# Interface substitutions in a minibinder against a DUF3293 protein

A proline in a loop near the C-terminus marked one end of the binding site on the target, a DUF3293 domain-containing protein from Streptosporangiaceae. The second helix of a 77-residue minibinder rested against its ring, while the binder's first strand formed backbone hydrogen bonds with the target. All structures and binding changes were computed rather than measured, with outcomes reflecting how a prediction rated each variant's interface.

Target sequence: MPVANWQLYQAAVVRLAVDGAWLQVAPAEPGVHAGGFPDPEGRTIHVITAHNPRGRTVPAADNARAHRRLTAELDTLALSWWPAAGGDVTWTHVEESVAVVGLDDDTARRIGARYEQDAVFAWDPRRWRLLECEGDHQVTSGWSVTVPVPMTVPDERGGPA

Starting binder sequence: GIPVKSVKDPAVFEEGIEAALEVYRANPGAPLAFVIFSKDGKIVVVKVGDKAFEMSREEFKEFYEELARRIEEIRRQ

The two are predicted to dock like this:
């Protein structure tokens, strides 16, 4: 994986719609946990996009079809998930995503790899992590959870309960 | 510690909205508040600066929706 892409992913933030309210998760200094973890059982939340395979910009319609395929797969597997999005801190370059509750890391990596993604995020009460999909590399940090400036209401599709 | 007020009181709900809007007006690109969930996940505490507002998950959704509406009004001005 190119070093420049990895650095971009490390700086990314994620927004997820927990019960219709958007939260933003950002990497923080190791050991920092600012805010609360939204799952009371402490299950790992993985954030996966189907957009722009191999880091290449593709037509919006292709991204939308890939996202629908991903959400349909999660629904078929009866997995709990929230609508999500990943992007840069200025929210200029944004990829629609899913935040899936209760996967193990290997399964999340395989899903990301199937959609030709370089990395997926993994969030648990102790850590925010960036996981390489095709390999064992990961980067670990602390995390913060905030209320971002509200955005246009996203499509309402299955979320964790 | 930081005093925590319940948004069950409508005046406290409005106080929380106004506090978050103050942050927005001062720095429109910054996050508005920190979010803390109780251990069982049923209670949400929204921390805006040195103020803390306790609400249910349902009240948090209402709070977020009202904040979105107020910010959209500001953007139209």
């Amino acid at each position: 994986m190119p070093v420049a892409n990895w650095q971009l992913y490390q700086a990314a933030v994620v927004r997820l719609a927990v019960d219709g309210a958007w939260l933003q998760v950002a990497p923080a200094e190791p050991g920092v946990h600012a805010g609360g973890f939204p799952d009371p059982e402490g299950r790992t939340i993985h954030v996966i996009t189907a957009h722009n395979p191999r880091g290449r910009t593709v037509p919006a319609a292709d991204n939308a079809r890939a996202h629908r395929r991903l959400t349909a797969e999660l629904d078929t597997l009866a997995l709990s998930w929230w609508p999500a999005a990943g992007g840069d801190v200025t929210w200029t370059h944004v990829e629609e995503s899913v935040a899936v509750v209760g996967l193990d890391d290997d399964t999340a990596r395989r899903i990301g790899a199937r959609y030709e993604q370089d990395a997926v995020f993994a969030w648990d009460p102790r850590r925010w992590r960036l996981l390489e999909c095709e390999g064992d590399h990961q980067v670990t940090s602390g995390w913060s959870v905030t209320v971002p400036v509200p955005m246009t209401v996203p499509d309402e599709r299955g979320g964790p309960a | 510690g930081i005093p925590v007020k319940s948004v069950k009181d409508p005046a406290v709900f409005e106080e929380g909205i106004e506090a978050a809007l103050e942050v927005y007006r001062a720095n429109p690109g910054a996050p508005l508040a920190f979010v803390i969930f109780s251990k069982d996940g049923k209670i949400v505490v929204v921390k805006v600066g040195d103020k803390a507002f306790e609400m249910s998950r349902e009240e948090f959704k209402e709070f977020y929706e009202e904040l979105a509406r107020r910010i959209e009004e500001i953007r139209r001005q």

Each candidate was made from, and ranked against, the best design so far, termed the baseline. All substitutions were in the binder.

## The second helix and its surroundings

L67V shortened a leucine in the second helix that only grazed target Pro150. Its predicted effect was to leave binding about as it was, and the baseline stood. The candidate could not be placed confidently on the target, so the valine's contacts remained unknown.

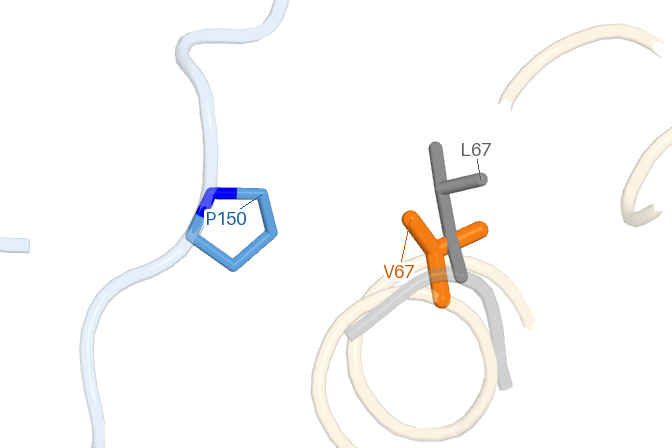
L67V beside target Pro150, with the old side chain in gray, the new one in orange and the target in blue. Each close-up shows one of several predicted models, with close polar atoms joined by dashes; some don't hold up in repeat predictions, and the text doesn't count them.

L67Q put a polar amide at the same position on the fringe of target Pro150. With this substitution, predicted binding went down. No reliable pose emerged, but the contrast with valine suggested that the position preferred a nonpolar side chain.

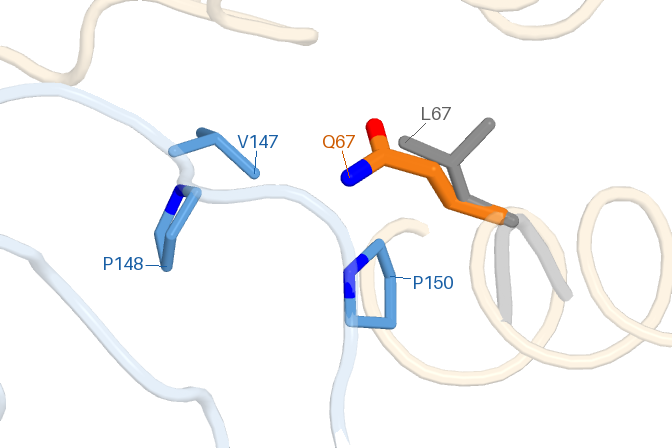
L67Q laid onto the earlier design's pose, with target Val147, Pro148 and Pro150.

The next candidate combined A33K, K39A and A68E. In the binder, strand residue Ala33 had packed against target Val147 and hydrogen-bonded to it backbone to backbone, loop residue Lys39 had brushed target Pro40, and helical Ala68 had rested on target Pro150. The prediction for this set was reduced binding. Its placement was uncertain. Long, charged side chains may have suited the alanines' nonpolar sites poorly, although no substitution was isolated.

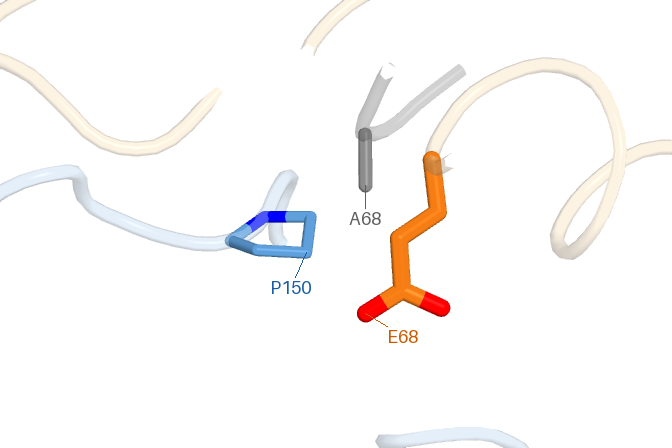
A68E beside target Pro150.

A30T, Y64M and R75W were introduced together. Binder Ala30, in a loop, had lightly touched target Val149, and helical Arg75 had skimmed target Val149 and Pro150. Binder Tyr64, also helical, had lain across target Ala21, Trp22, Val147 and Pro150. The combination was expected to weaken the complex. It yielded no dependable pose, and loss of the broad tyrosine ring was only one possible cause.

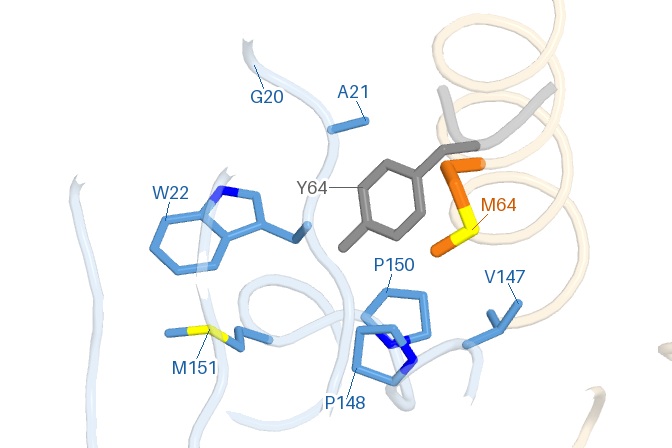
Y64M among target residues including Ala21, Trp22, Val147 and Pro150.

## Where the strand and helices met the target

L32F altered a strand residue that packed against target Pro148 and Val149 and shared a backbone hydrogen bond with target Val147. Placed in the baseline, it appeared unfavorable to predicted binding. The modelled arrangement was uncertain, but a rigid ring may have been hard to accommodate so close to the paired backbones.

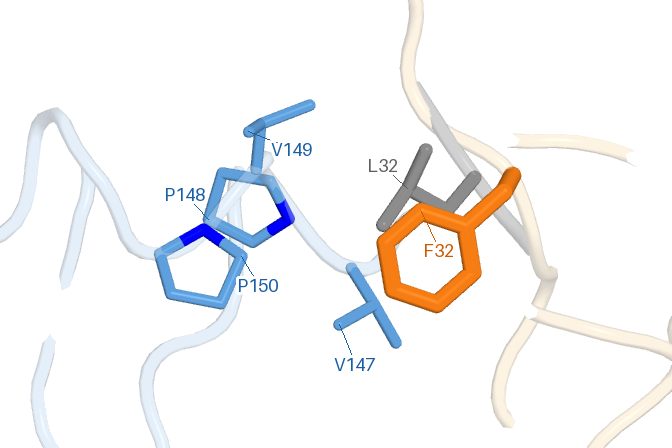
L32F with target Val147, Pro148, Val149 and Pro150.

Another candidate carried F37M, R57F and A68L. The binder's strand residue Phe37 had sat against target Leu23, Gly36, Phe37 and Pro38. On the binder's second helix, Arg57 had formed a salt bridge with target Asp19, and Ala68 had met target Pro150. Together the substitutions produced weaker computed binding, without a trustworthy pose. A lost ring, a lost charge pair or crowding at the proline could each have contributed.

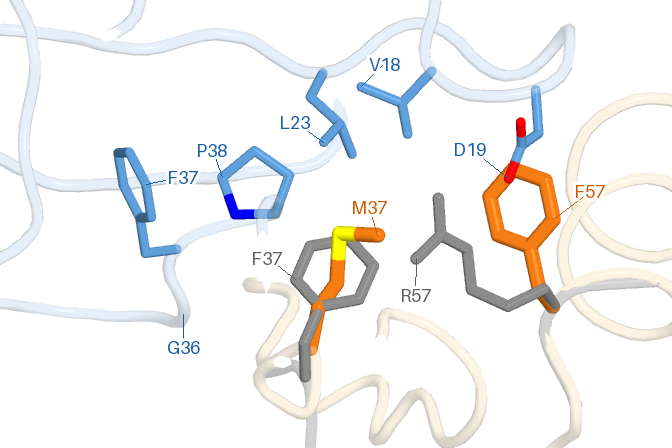
F37M and R57F laid onto the earlier design's pose, with target residues including Asp19, Leu23, Phe37 and Pro38.

Y24I, K39W and F60V spanned both helices and a loop. Binder Tyr24 had contacted target Val149, Lys39 had just reached target Pro40, and Phe60 had covered target Ala21, Leu23 and Val147. Their predicted effect was to weaken binding. New contacts could not be assigned. Smaller aliphatic residues perhaps covered less nonpolar surface than the aromatics had, though the added tryptophan could also have been responsible.

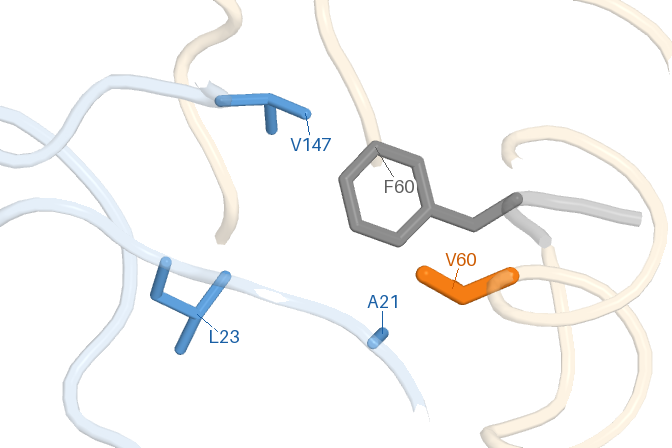
F60V with target Ala21, Leu23 and Val147.

L67M placed a flexible, unbranched side chain where the helical leucine had grazed target Pro150. Predicted binding stayed roughly level, and the baseline was kept. Binder Met67 packed against target Val147, while the backbone hydrogen bond between binder Val35 and target Val145 disappeared. The gain and the loss may have offset each other.

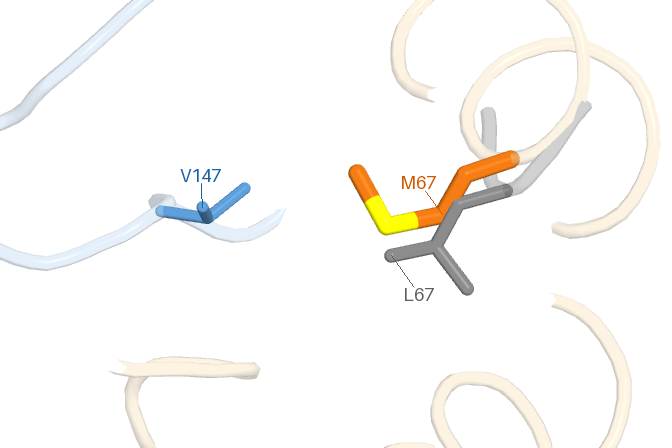
L67M beside target Val147.

L67I exchanged the same leucine, at the edge of target Pro150, for its β-branched isomer. The prediction was essentially no change in binding, and the starting design remained the baseline. Binder Ile67 made no consistent target contact, and binder Ile71 lost its packing against target Pro150. Since valine, methionine and isoleucine were tolerated and glutamine was not, nonpolar character seemed to matter more here than shape.

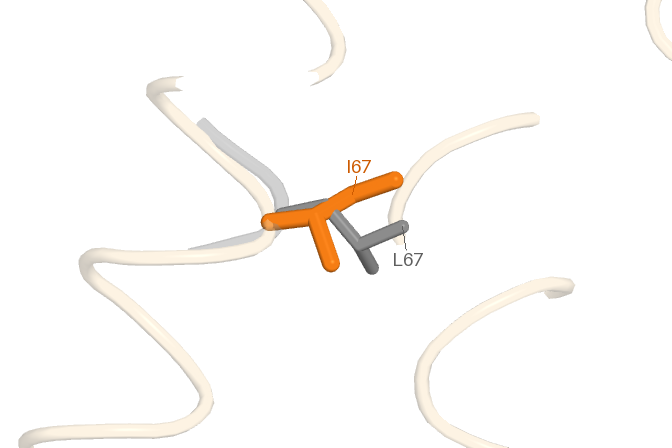
L67I, with no target residue close enough to be drawn.

## The strand along the target's glycine pair

V35F enlarged a strand residue that packed against target Leu23 and Thr146 and made backbone hydrogen bonds with target Gly36 and Val145. The substitution was expected to weaken the complex. Although no pose was secure, the ring plausibly needed more room than the closely bonded backbones allowed.

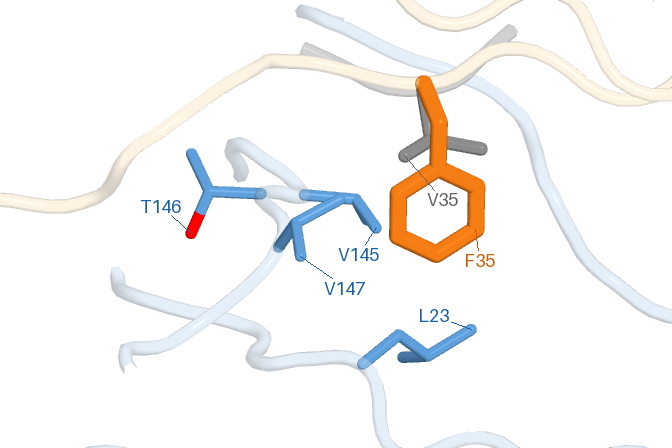
V35F with target Leu23, Val145, Thr146 and Val147.

F37Y added a hydroxyl to the binder ring that lay against target Leu23, Gly36, Phe37 and Pro38. In the baseline it appeared favorable to predicted binding, and it was carried forward. Binder Tyr37 still met target Leu23, Phe37 and Pro38, but no longer Gly36. Aromatic packing was thus largely preserved, but no new hydrogen bond appeared, and the contacts did not explain the gain.

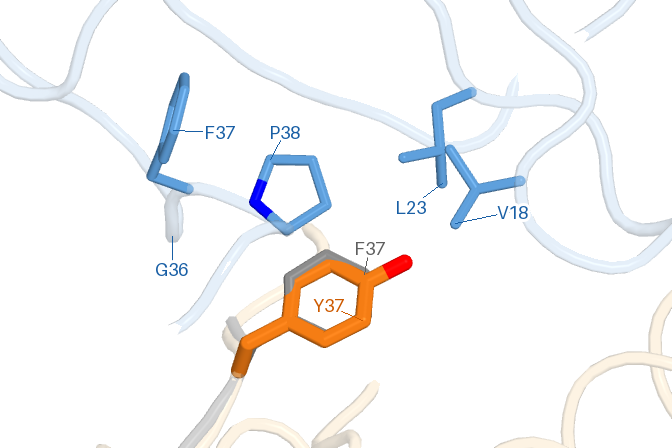
F37Y with target Val18, Leu23, Gly36, Phe37 and Pro38.

I36F changed the neighboring strand residue, which rested on target Gly35. It produced much tighter predicted binding and joined F37Y in the baseline. Binder Phe36 also lay on target Gly35, and binder Tyr37 now packed against target Gly36. Glycine leaves its backbone exposed, so a flat ring may have covered this surface better than the branched isoleucine.

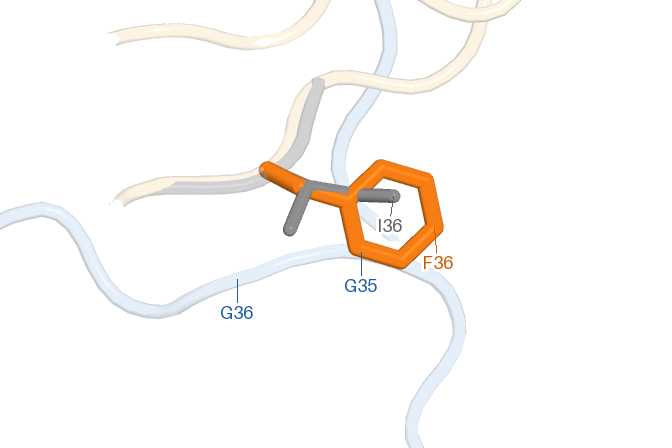
I36F with target Gly35 and Gly36.

## The strand and its flanking residues

Y24R, F36L and G41S were applied together. Binder Tyr24, in the first helix, had leaned on target Val149, Phe36 had covered target Gly35, and loop residue Gly41 had scarcely reached target Pro40. The predicted effect was to weaken binding greatly. The binder adopted a different pose, in which its Arg24 packed and formed a salt bridge with target Glu29. Binder Leu36 met target Gln138 through packing and a backbone hydrogen bond, and binder Ser41 had no consistent partner. The set may have undermined the original fit, but no single substitution could be blamed.

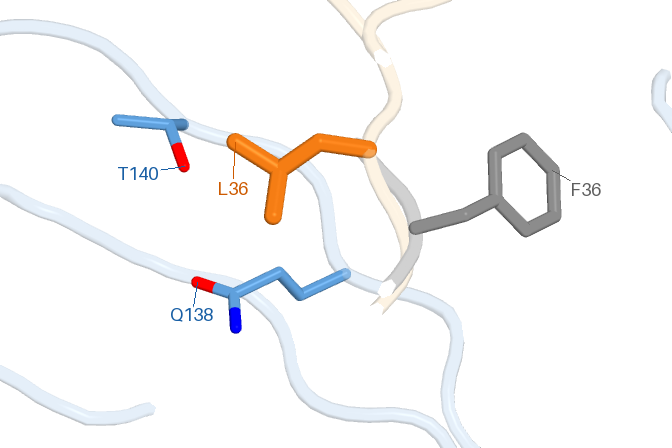
F36L with target Gln138 and Thr140, the old binder laid onto the new pose.

A33V, R57A and I71V came next. Binder Ala33 had paired with and packed against target Val147, and helical Ile71 had contacted target Pro150. In this baseline, binder Arg57 both formed the salt bridge with target Asp19 and hydrogen-bonded to the backbone of target Pro38. With these substitutions, predicted binding fell steeply, and the binder could not be positioned reliably. Alanine could supply neither of the arginine's polar interactions, which may have mattered, although either valine might also have fitted poorly.

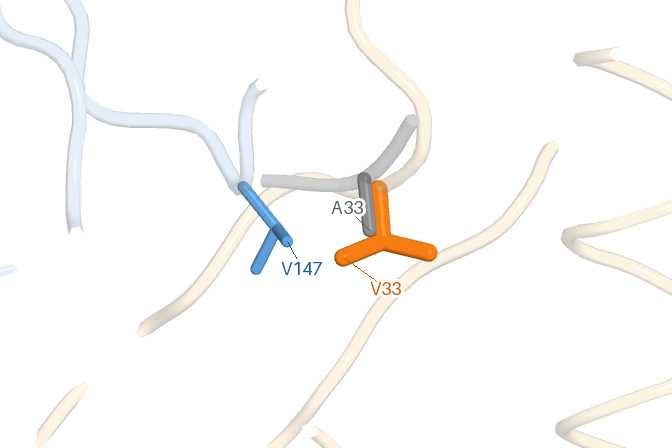
A33V beside target Val147.

F36A reduced the binder ring over target Gly35 to a methyl group. The prediction was sharply reduced binding, so the baseline retained phenylalanine. Binder Ala36 made only glancing contact with target Gly35 and Gly36, suggesting that this position needed enough side chain to reach across the exposed backbone.

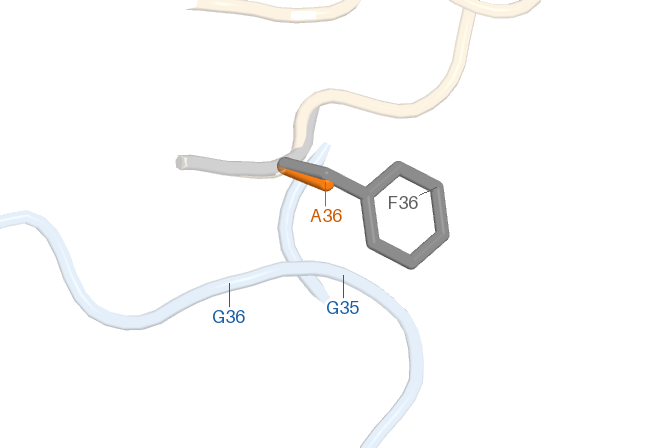
F36A with target Gly35 and Gly36.

A20L, F34L and F36N altered the first helix and the strand. Binder Ala20 had made no consistent target contact, Phe34 had packed against target Ala34 and Thr146, and Phe36 had lain on target Gly35. The combination was expected to strengthen the complex, and all three substitutions were kept.

Binder Leu20 brushed target Val147, and binder Leu34 packed against target Ala34 and Gly35. Binder Asn36 remained on target Gly35 and hydrogen-bonded to the backbone of target Gly36. Elsewhere, binder Val35 gained packing with target Val145 and Val147, as did binder Leu67 with target Pro150. An amide may have offered another way to engage the bare glycine backbone, but its contribution was not separated from that of the leucines.

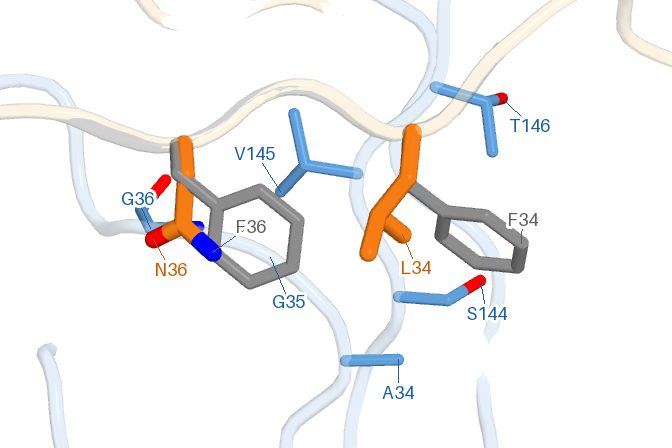
F34L and F36N with target residues including Ala34, Gly35, Gly36 and Thr146.

## The interface as a whole

The best design carried A20L, F34L, I36N and F37Y relative to the start. It ranked far above the starting design, and its interface was predicted with confidence.

Final binder sequence: GIPVKSVKDPAVFEEGIEALLEVYRANPGAPLALVNYSKDGKIVVVKVGDKAFEMSREEFKEFYEELARRIEEIRRQ

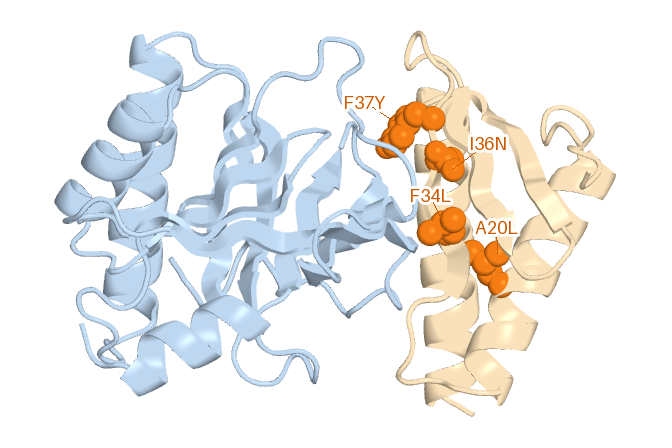
The final complex, with the target in pale blue, the binder in pale orange and side chains that differ from the start as orange spheres.

The predictions favored a binder strand that hydrogen-bonded through the backbone of positions 32, 33 and 35 to target Val147, Val145 and Gly36. Leucine at 32 and valine at 35 each fared better than phenylalanine. Over the target's glycine pair, binder position 36 did well with phenylalanine, or with asparagine accompanied by Leu20 and Leu34. Tyrosine was preferred to phenylalanine at binder position 37.

Favored designs also retained aromatic binder residues at 24, 60 and 64 over nonpolar target surface, Arg57 opposite target Asp19, and Ala68 and Ile71 against target Pro150. These positions, like binder Ala33, were changed only in combinations, so their individual needs were less certain. Binder position 67 accepted several nonpolar side chains. The clearest features to avoid, according to the predictions, were bulky rings at binder positions 32 and 35, a side chain as small as alanine at 36, and a polar glutamine at 67.